Student: This site mixes greasy side chains with arginines, lysines and exposed loop backbone. How can a binder cover the nonpolar parts without stranding the polar ones? The target is ADP-ribose 1''-phosphate phosphatase from Penicillium, and the design is a 74-residue minibinder.

The target sequence is: MQAPTFRPVSVQVAEPNPHHPTPTWITELPGNLFDAPEGSALIHACNTQGSWGGGIARAFKERYPAAYQVYRSHCLQFLRARKPHEISDMYTHVNSASILPLGTALIIPPQPADSRRSQKKHWIICLFTSAGYGRRVDRPEQIINHTYAALRDLREKLTDLRLDGTEPSPTALFSCQFNSGLFGVPWPDTRRVLDHSGLHVTVIYPPGDDEETA

The binder starts as: MTEEEKEAIREKIRANYAAAQKLEAEMREDNEEMVAGMGEGERAESKAEDEEFMSVLSEYVNDHYEYKMEAVDE

In silico complex, binder last:
Amino acid sequence: MQAPTFRPVSVQVAEPNPHHPTPTWITELPGNLFDAPEGSALIHACNTQGSWGGGIARAFKERYPAAYQVYRSHCLQFLRARKPHEISDMYTHVNSASILPLGTALIIPPQPADSRRSQKKHWIICLFTSAGYGRRVDRPEQIINHTYAALRDLREKLTDLRLDGTEPSPTALFSCQFNSGLFGVPWPDTRRVLDHSGLHVTVIYPPGDDEETA
Amino acid sequence: MTEEEKEAIREKIRANYAAAQKLEAEMREDNEEMVAGMGEGERAESKAEDEEFMSVLSEYVNDHYEYKMEAVDE
Repeated sequence: MQAPTFRPVSVQVAEPNPHHPTPTWITELPGNLFDAPEGSALIHACNTQGSWGGGIARAFKERYPAAYQVYRSHCLQFLRARKPHEISDMYTHVNSASILPLGTALIIPPQPADSRRSQKKHWIICLFTSAGYGRRVDRPEQIINHTYAALRDLREKLTDLRLDGTEPSPTALFSCQFNSGLFGVPWPDTRRVLDHSGLHVTVIYPPGDDEETA
Repeated sequence: MTEEEKEAIREKIRANYAAAQKLEAEMREDNEEMVAGMGEGERAESKAEDEEFMSVLSEYVNDHYEYKMEAVDE
């Protein structure tokens, strides 16, 4: 049986064309995100309120209930750690409950209970792009700004994880068309942010779009 | 700082606290709308989770604005 030599951290996906800017690192394919290969990371956009109750986030909660608890605990812990004298966040954003680290990424290692249920090891990556959901979803411009920051944070954290060397790391990055569901940002706007992230991401979209076009 | 200046600051703190409480109420409404679309067992679990988060948030908001108000007098 061959060793799991799937993708070295330093291997580039595509050779740069000297007459073009750095080529896109993003591939878009129809399919089911949750069928991603063993050891892959699945990326989605999250609110900071600790809730995966709607849209694709609900599917994440159903399939990865242990990872959901890690995400929820992260949101609660951040809220509990904030001190009363941290005035500027509340004062500046009176229309928003922005008390969690918007513009950050959380990397959740495969949880044993989730892996046993699904028979696959998946990492779950949360991008905190909107403070709230429903009527409280941030404006598209704010979501885009937080997406830039969260992807930068993700890139730094993935680099640190790989350099640590004592822990496993995701073998590949997969995502939904995040921000385009309940957060309501047109996918091309988020895709442009992804194009500039320096990350190699395979974006999976539902195949029903192909059938509607036919 | 004069008493007039202190009272102006207090009024702003009260307004911001009222705005935070309105935001909390709107969040509770959004939570209820989201759970209304769930199955019975999932709904109960999600409501409990939402209530825990809102409790922690409300405590923080109260502590924050209490601190702010006390700081005016110091």

Tutor: It begins with two helices that offer acidic side chains to the positive charges and hydrophobic ones to the nonpolar patches. Every structure and every effect on binding here is a computed prediction, with nothing measured.

Student: What does M to E at position 34 of the binder do?

Tutor: It is predicted to be harmless, with no gain. In the first helix, M34 lies against target G53, G54 and Y133. Glutamate leaves the glycines but hydrogen bonds to target S51 and Y133, apparently an even trade. The parent sequence, meaning the best design so far, stays unchanged.

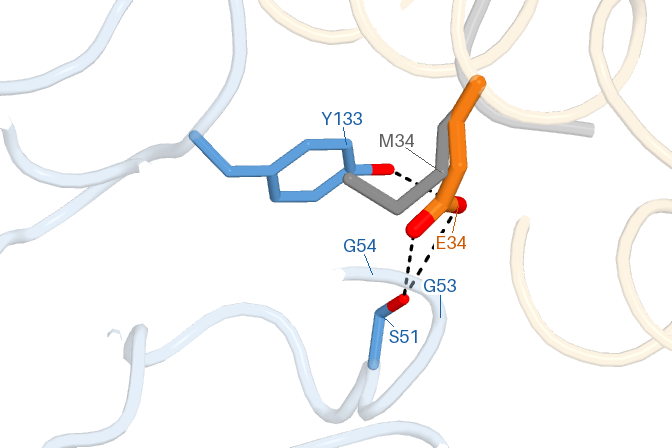
M to E at position 34, with the old side chain gray, the new one orange, and target S51, G53, G54 and Y133 blue. The close-ups each come from a single predicted structure, whose polar contacts are dashed; the text follows the consensus of the predictions, so the two can differ.

Student: And K to Q at position 68?

Tutor: That design is predicted to bind far better and becomes the parent sequence. K68, in the second helix, has no stable partner, whereas glutamine hydrogen bonds to the backbone of target I87. A neutral amide can both donate and accept hydrogen bonds, which may suit exposed backbone better than a flexible, charged lysine.

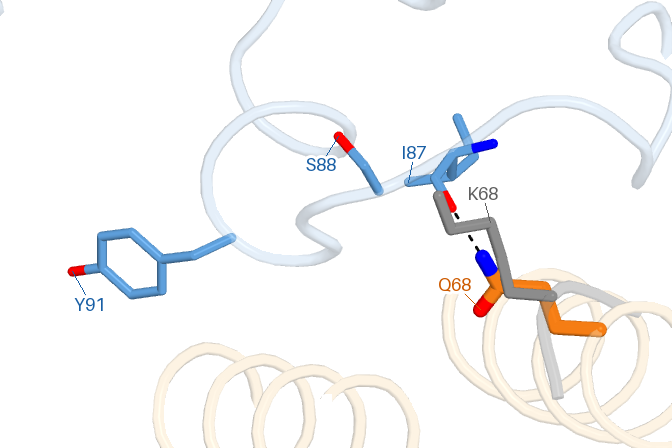
K to Q at position 68, beside target I87, S88 and Y91.

Student: What about H to I at position 64?

Tutor: It comes out level in the prediction, so histidine stays. Both residues reach from the second helix to target P84, I87 and M90. Isoleucine gives up a hydrogen bond to the target's I87 backbone, and its greasier surface perhaps compensates.

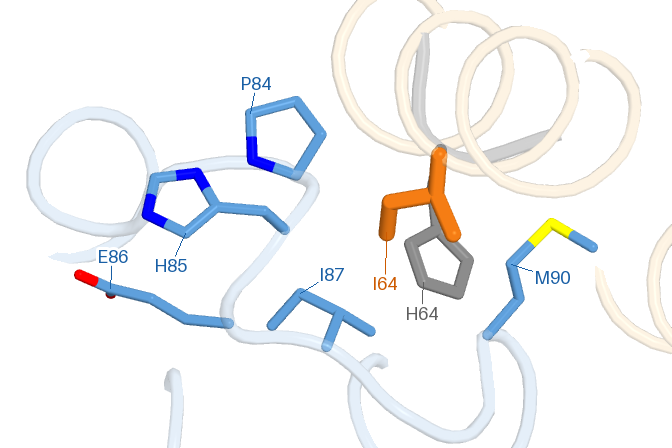
H to I at position 64, near target P84, I87 and M90.

Student: The next step pairs D to A at position 30 with A to K at position 71.

Tutor: Together they are predicted to be helpful, and both carry forward. D30 touches target Y133 and forms a salt bridge with R135, while alanine only grazes Y133 and R136. Binder E33 picks up the bridge to target R135. Position 71 has no lasting contact before or after, and neither substitution can be credited alone.

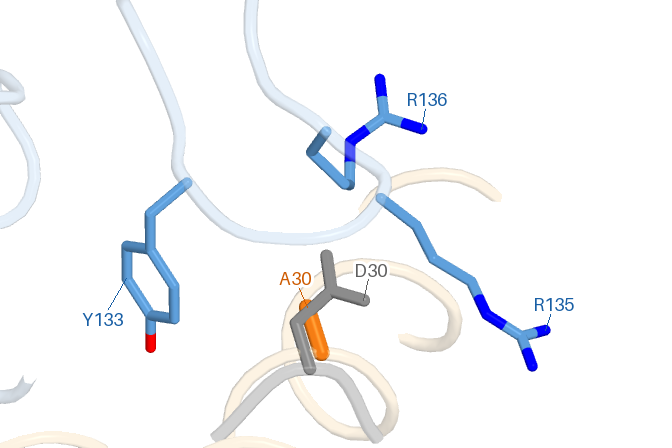
D to A at position 30, with target Y133, R135 and R136.

Student: How about N to M at position 16 with V to A at position 56?

Tutor: The pair is predicted to bind worse and is dropped. Methionine still touches target Y91 but loses the asparagine's hydrogen bond to D89. Valine rests against target L79 and R80, which the shorter alanine scarcely reaches. Binder L23 also loses target N95, although binder F53 gains T48. Either the missing hydrogen bond or the thinner packing could be responsible.

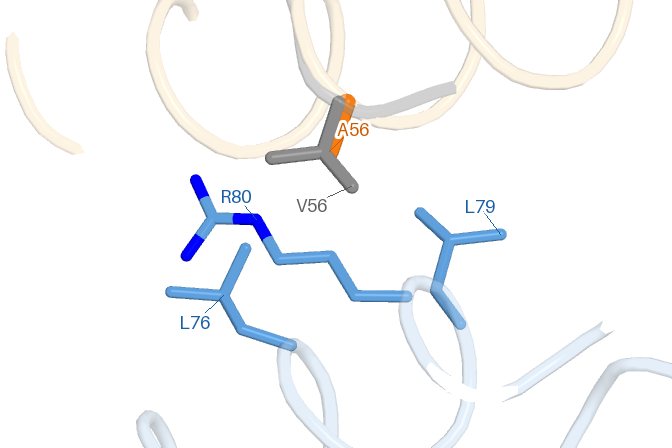
V to A at position 56, facing target L76, L79 and R80.

Student: What happens with E to I at position 45?

Tutor: It comes out far behind in the prediction, so glutamate stays. The contacts do not explain this: E45, in the second helix, only brushes target K61, and isoleucine finds no regular partner.

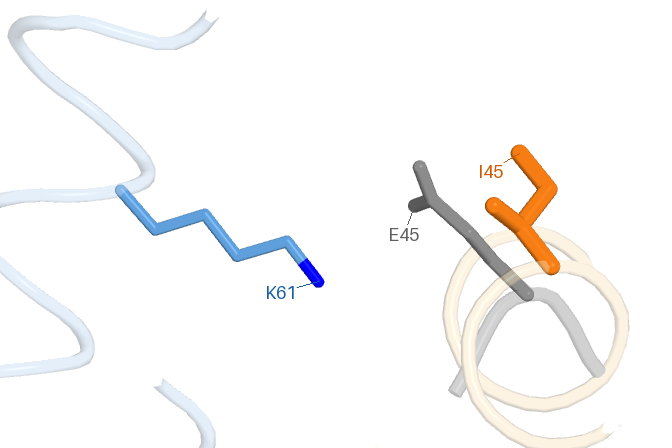
E to I at position 45, with target K61.

Student: And A to L at position 20 together with A to G at position 30?

Tutor: This design is predicted to bind better and becomes the parent sequence. A20 only skims target M90, Y91 and V94, whereas leucine settles against I99. Glycine keeps just a faint contact with target Y133.

The binder also shifts. Its M27 gains target A131 and V137, and its E29 bridges to target R136, while its N16, L23 and N31 lose contacts. The larger hydrophobe plausibly helps, but its effect is entangled with the glycine and the movement.

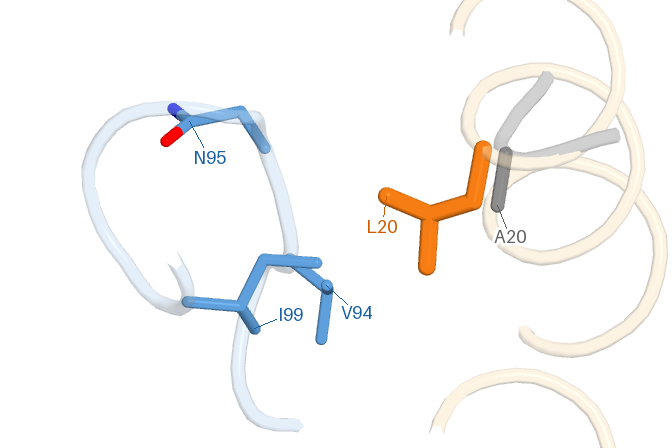
A to L at position 20, with the old binder laid onto the new pose, near target V94, N95 and I99.

Student: What of E to W at position 26 plus F to Y at position 53?

Tutor: That combination is predicted to be harmful, and neither is kept. Tryptophan trades contact with target V137 for A131, G132 and D138. Binder F53 nestles among target T48, Q49, C75, L76 and L79; tyrosine adds a hydrogen bond to the T48 backbone but loses C75. Binder M27 and E52 lose some packing too, while M34 and D50 gain contacts. The hydroxyl may be costly to bury, or the tryptophan may disturb its neighbours.

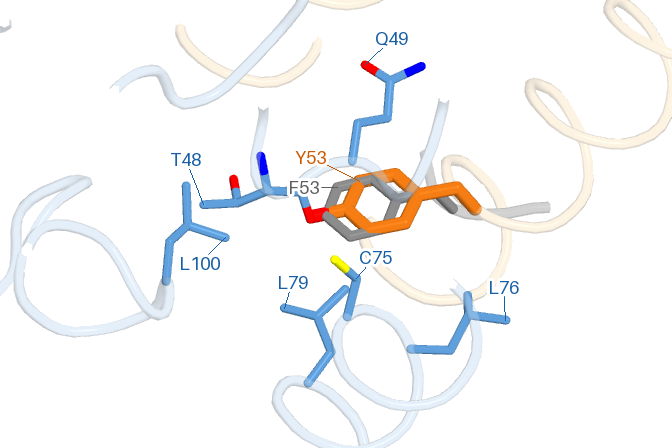
F to Y at position 53, among target T48, Q49, C75, L76 and L79.

Student: How does E to A at position 45 fare?

Tutor: It is predicted to bind about as well, leaving the parent sequence unchanged. The faint contact with target K61 disappears, and binder K71 now touches target M90. Losing the charge therefore seems an unlikely explanation for the isoleucine result. Isoleucine's branching near the backbone may suit the helix less well, though the two steps have different parent sequences.

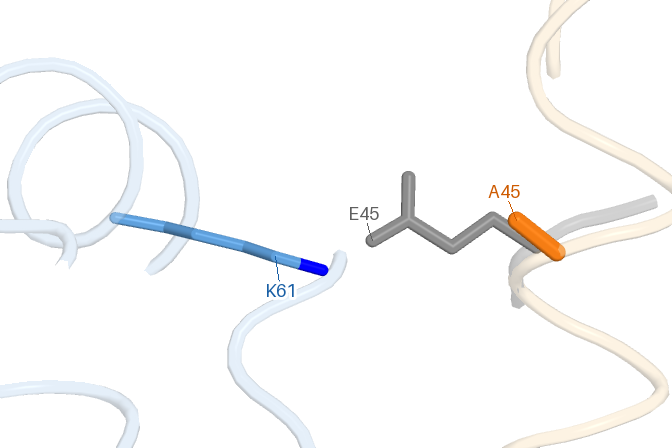
E to A at position 45, with target K61.

Student: And M to W at position 27?

Tutor: Predicted binding is far worse, so methionine stays. It fits against target Q49, A131 and V137, and tryptophan exchanges V137 for L100. Along the same helix, binder N31 loses its hydrogen bond to target Q49, E33 its bridge to target R136, and M34 its contact with target L182. New hydrogen bonds form to target Y133, but the rigid ring probably disrupts a fit that flexible methionine allows.

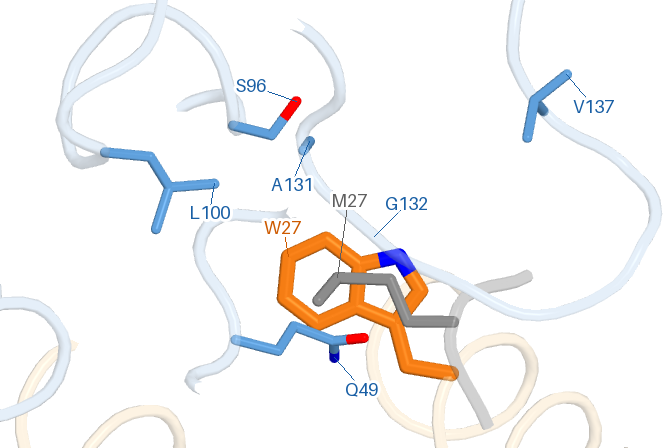
M to W at position 27, among target Q49, L100, A131 and V137.

Student: What does H to I at position 64 do in the current parent sequence?

Tutor: Here it comes out ahead in the prediction and is carried forward. Histidine now touches only target P84, while isoleucine reaches P84, I87 and V94. Binder N16 also gains a hydrogen bond to target H93, and binder L20 meets target N95. In this pose histidine has no backbone hydrogen bond to surrender, which may be why a previously neutral substitution helps.

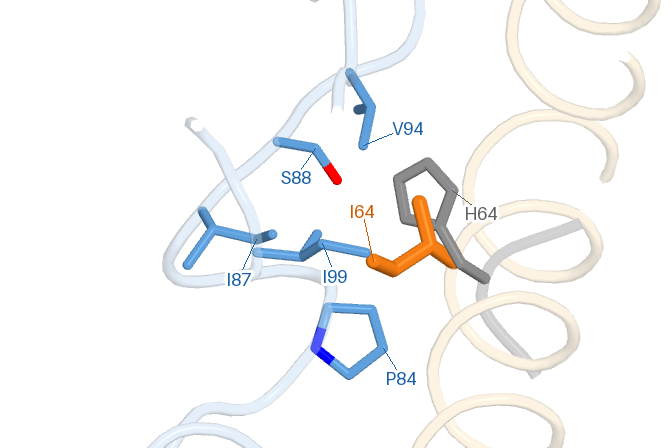
H to I at position 64, near target P84, I87 and V94.

Student: What about D to H at position 50?

Tutor: The prediction is essentially unchanged, and aspartate stays. Both side chains hydrogen bond from the second helix to target Q49, suggesting that this contact needs no negative charge.

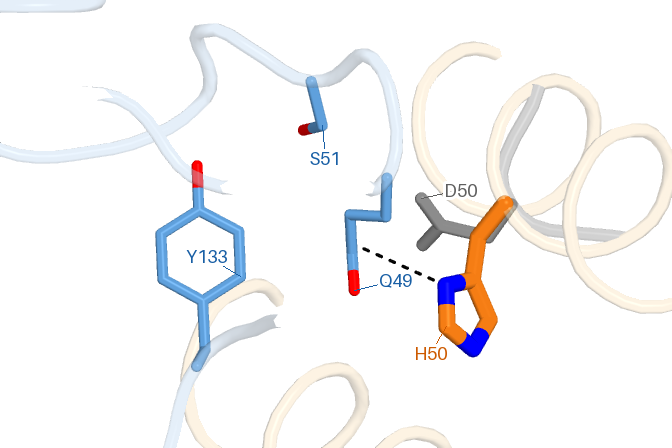
D to H at position 50, with target Q49, S51 and Y133.

Student: And L to V at position 20?

Tutor: It is predicted to be harmless, though it is not adopted. Leucine contacts target N95 and I99, while valine leans on V94. This patch seems to offer a hydrophobic side chain more than one resting place.

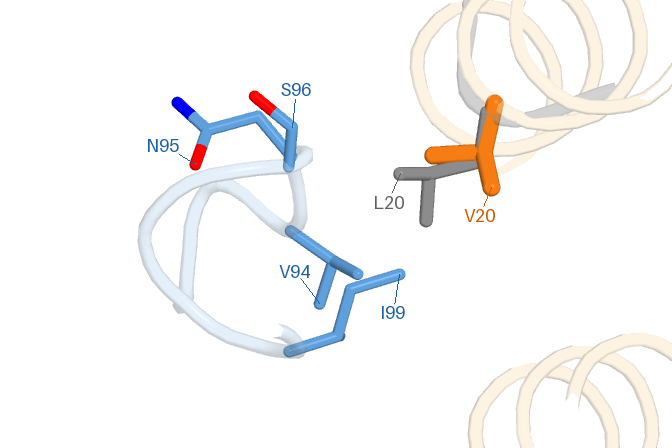
L to V at position 20, beside target V94, N95 and I99.

Student: How do N to H at position 31 and Q to M at position 68 do together?

Tutor: They finish about even in the prediction, so neither is kept. N31 hydrogen bonds to target Q49, whereas histidine lies against Y133. Binder Q68, now bonded to the backbone of target D89 and T92, gives way to a methionine touching S88 and Y91. With other contacts also rearranging, added packing may offset the lost hydrogen bonds.

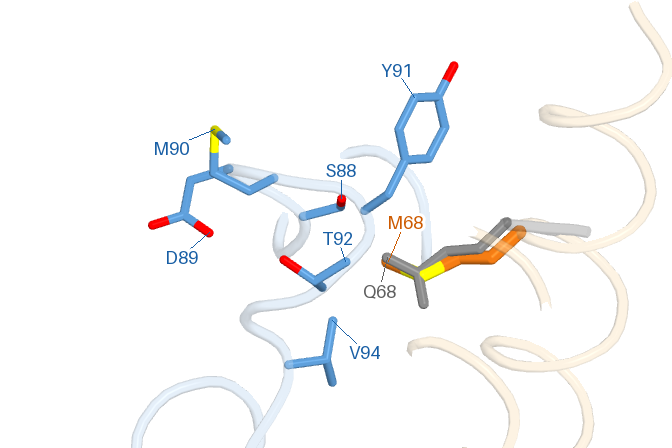
Q to M at position 68, near target S88, D89, Y91 and T92.

Student: What about E to Q at position 29 with E to L at position 42?

Tutor: Predicted binding hardly changes, and both glutamates remain. Their salt bridges, to target R136 and R58 respectively, become packing contacts with the same arginines. Exposed salt bridges often contribute little because water competes for the charges, which may apply here.

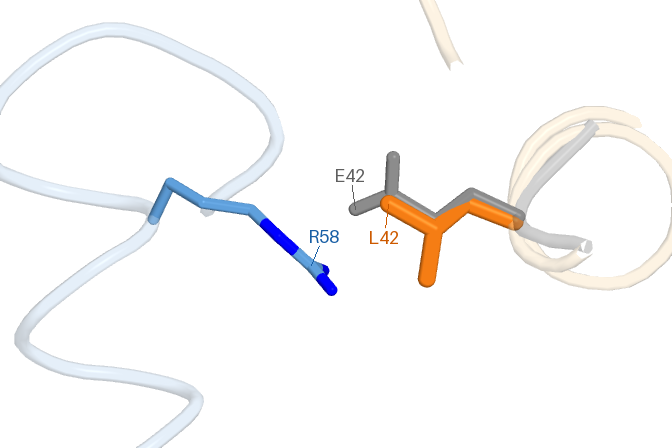
E to L at position 42, with target R58.

Student: And F to L at position 53?

Tutor: Leucine is predicted to be harmless but no better, so phenylalanine stays. It keeps target Q49, L76 and L79 while losing T48 and C75, and contacts elsewhere rearrange. Covering the target's leucines may matter more than having an aromatic ring.

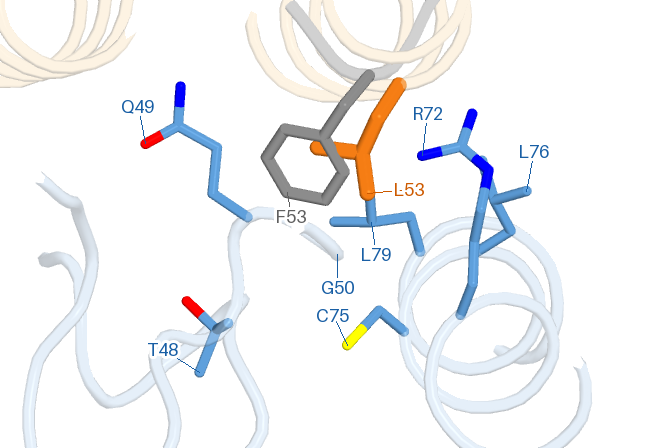
F to L at position 53, among target T48, Q49, C75, L76 and L79.

Student: Which design is best overall?

Tutor: The one carrying A to L at position 20, D to G at position 30, H to I at position 64, K to Q at position 68 and A to K at position 71. It is predicted to bind far better than the start, with a confidently modelled interface.

Its sequence is: MTEEEKEAIREKIRANYAALQKLEAEMREGNEEMVAGMGEGERAESKAEDEEFMSVLSEYVNDIYEYQMEKVDE

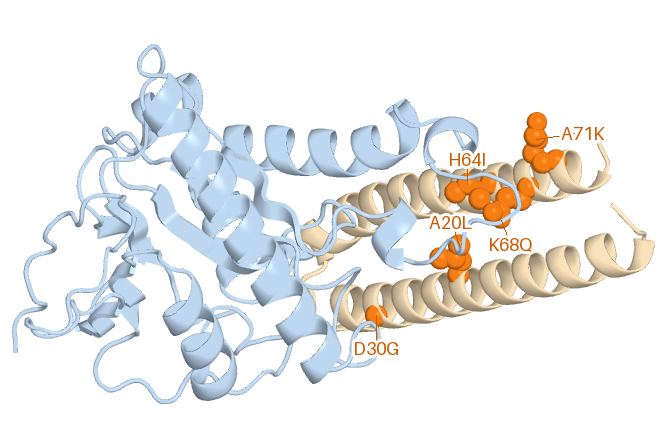
The whole final complex, with the target pale blue, the binder pale orange, and side chains that differ from the start as orange spheres.

Student: So what does this target want from a binder?

Tutor: The predictions favor a hydrophobic face with well-placed polar partners. On the second helix, F53, V56, L57 and Y60 cover the area around target L76 and L79, with leucine also tolerated at 53. Isoleucine at 64 suits target P84, I87 and V94 in the final pose. On the first helix, they favor leucine or valine at 20 and flexible methionine at 27. Small residues at 30 appear in improved designs, though always alongside another substitution.

The clearest single gain is glutamine over lysine at 68, facing target backbone. Binder E49 and E52 pair with target K61, R72 and R80, though no step tests them, while the charges at binder positions 29, 42 and 50 appear replaceable.

The predictions argue strongly against tryptophan at 27 and isoleucine at 45. They also disfavor methionine at 16 with alanine at 56, and tryptophan at 26 with tyrosine at 53, judged only as pairs. Once the pose moves, a neutral substitution can deserve another look.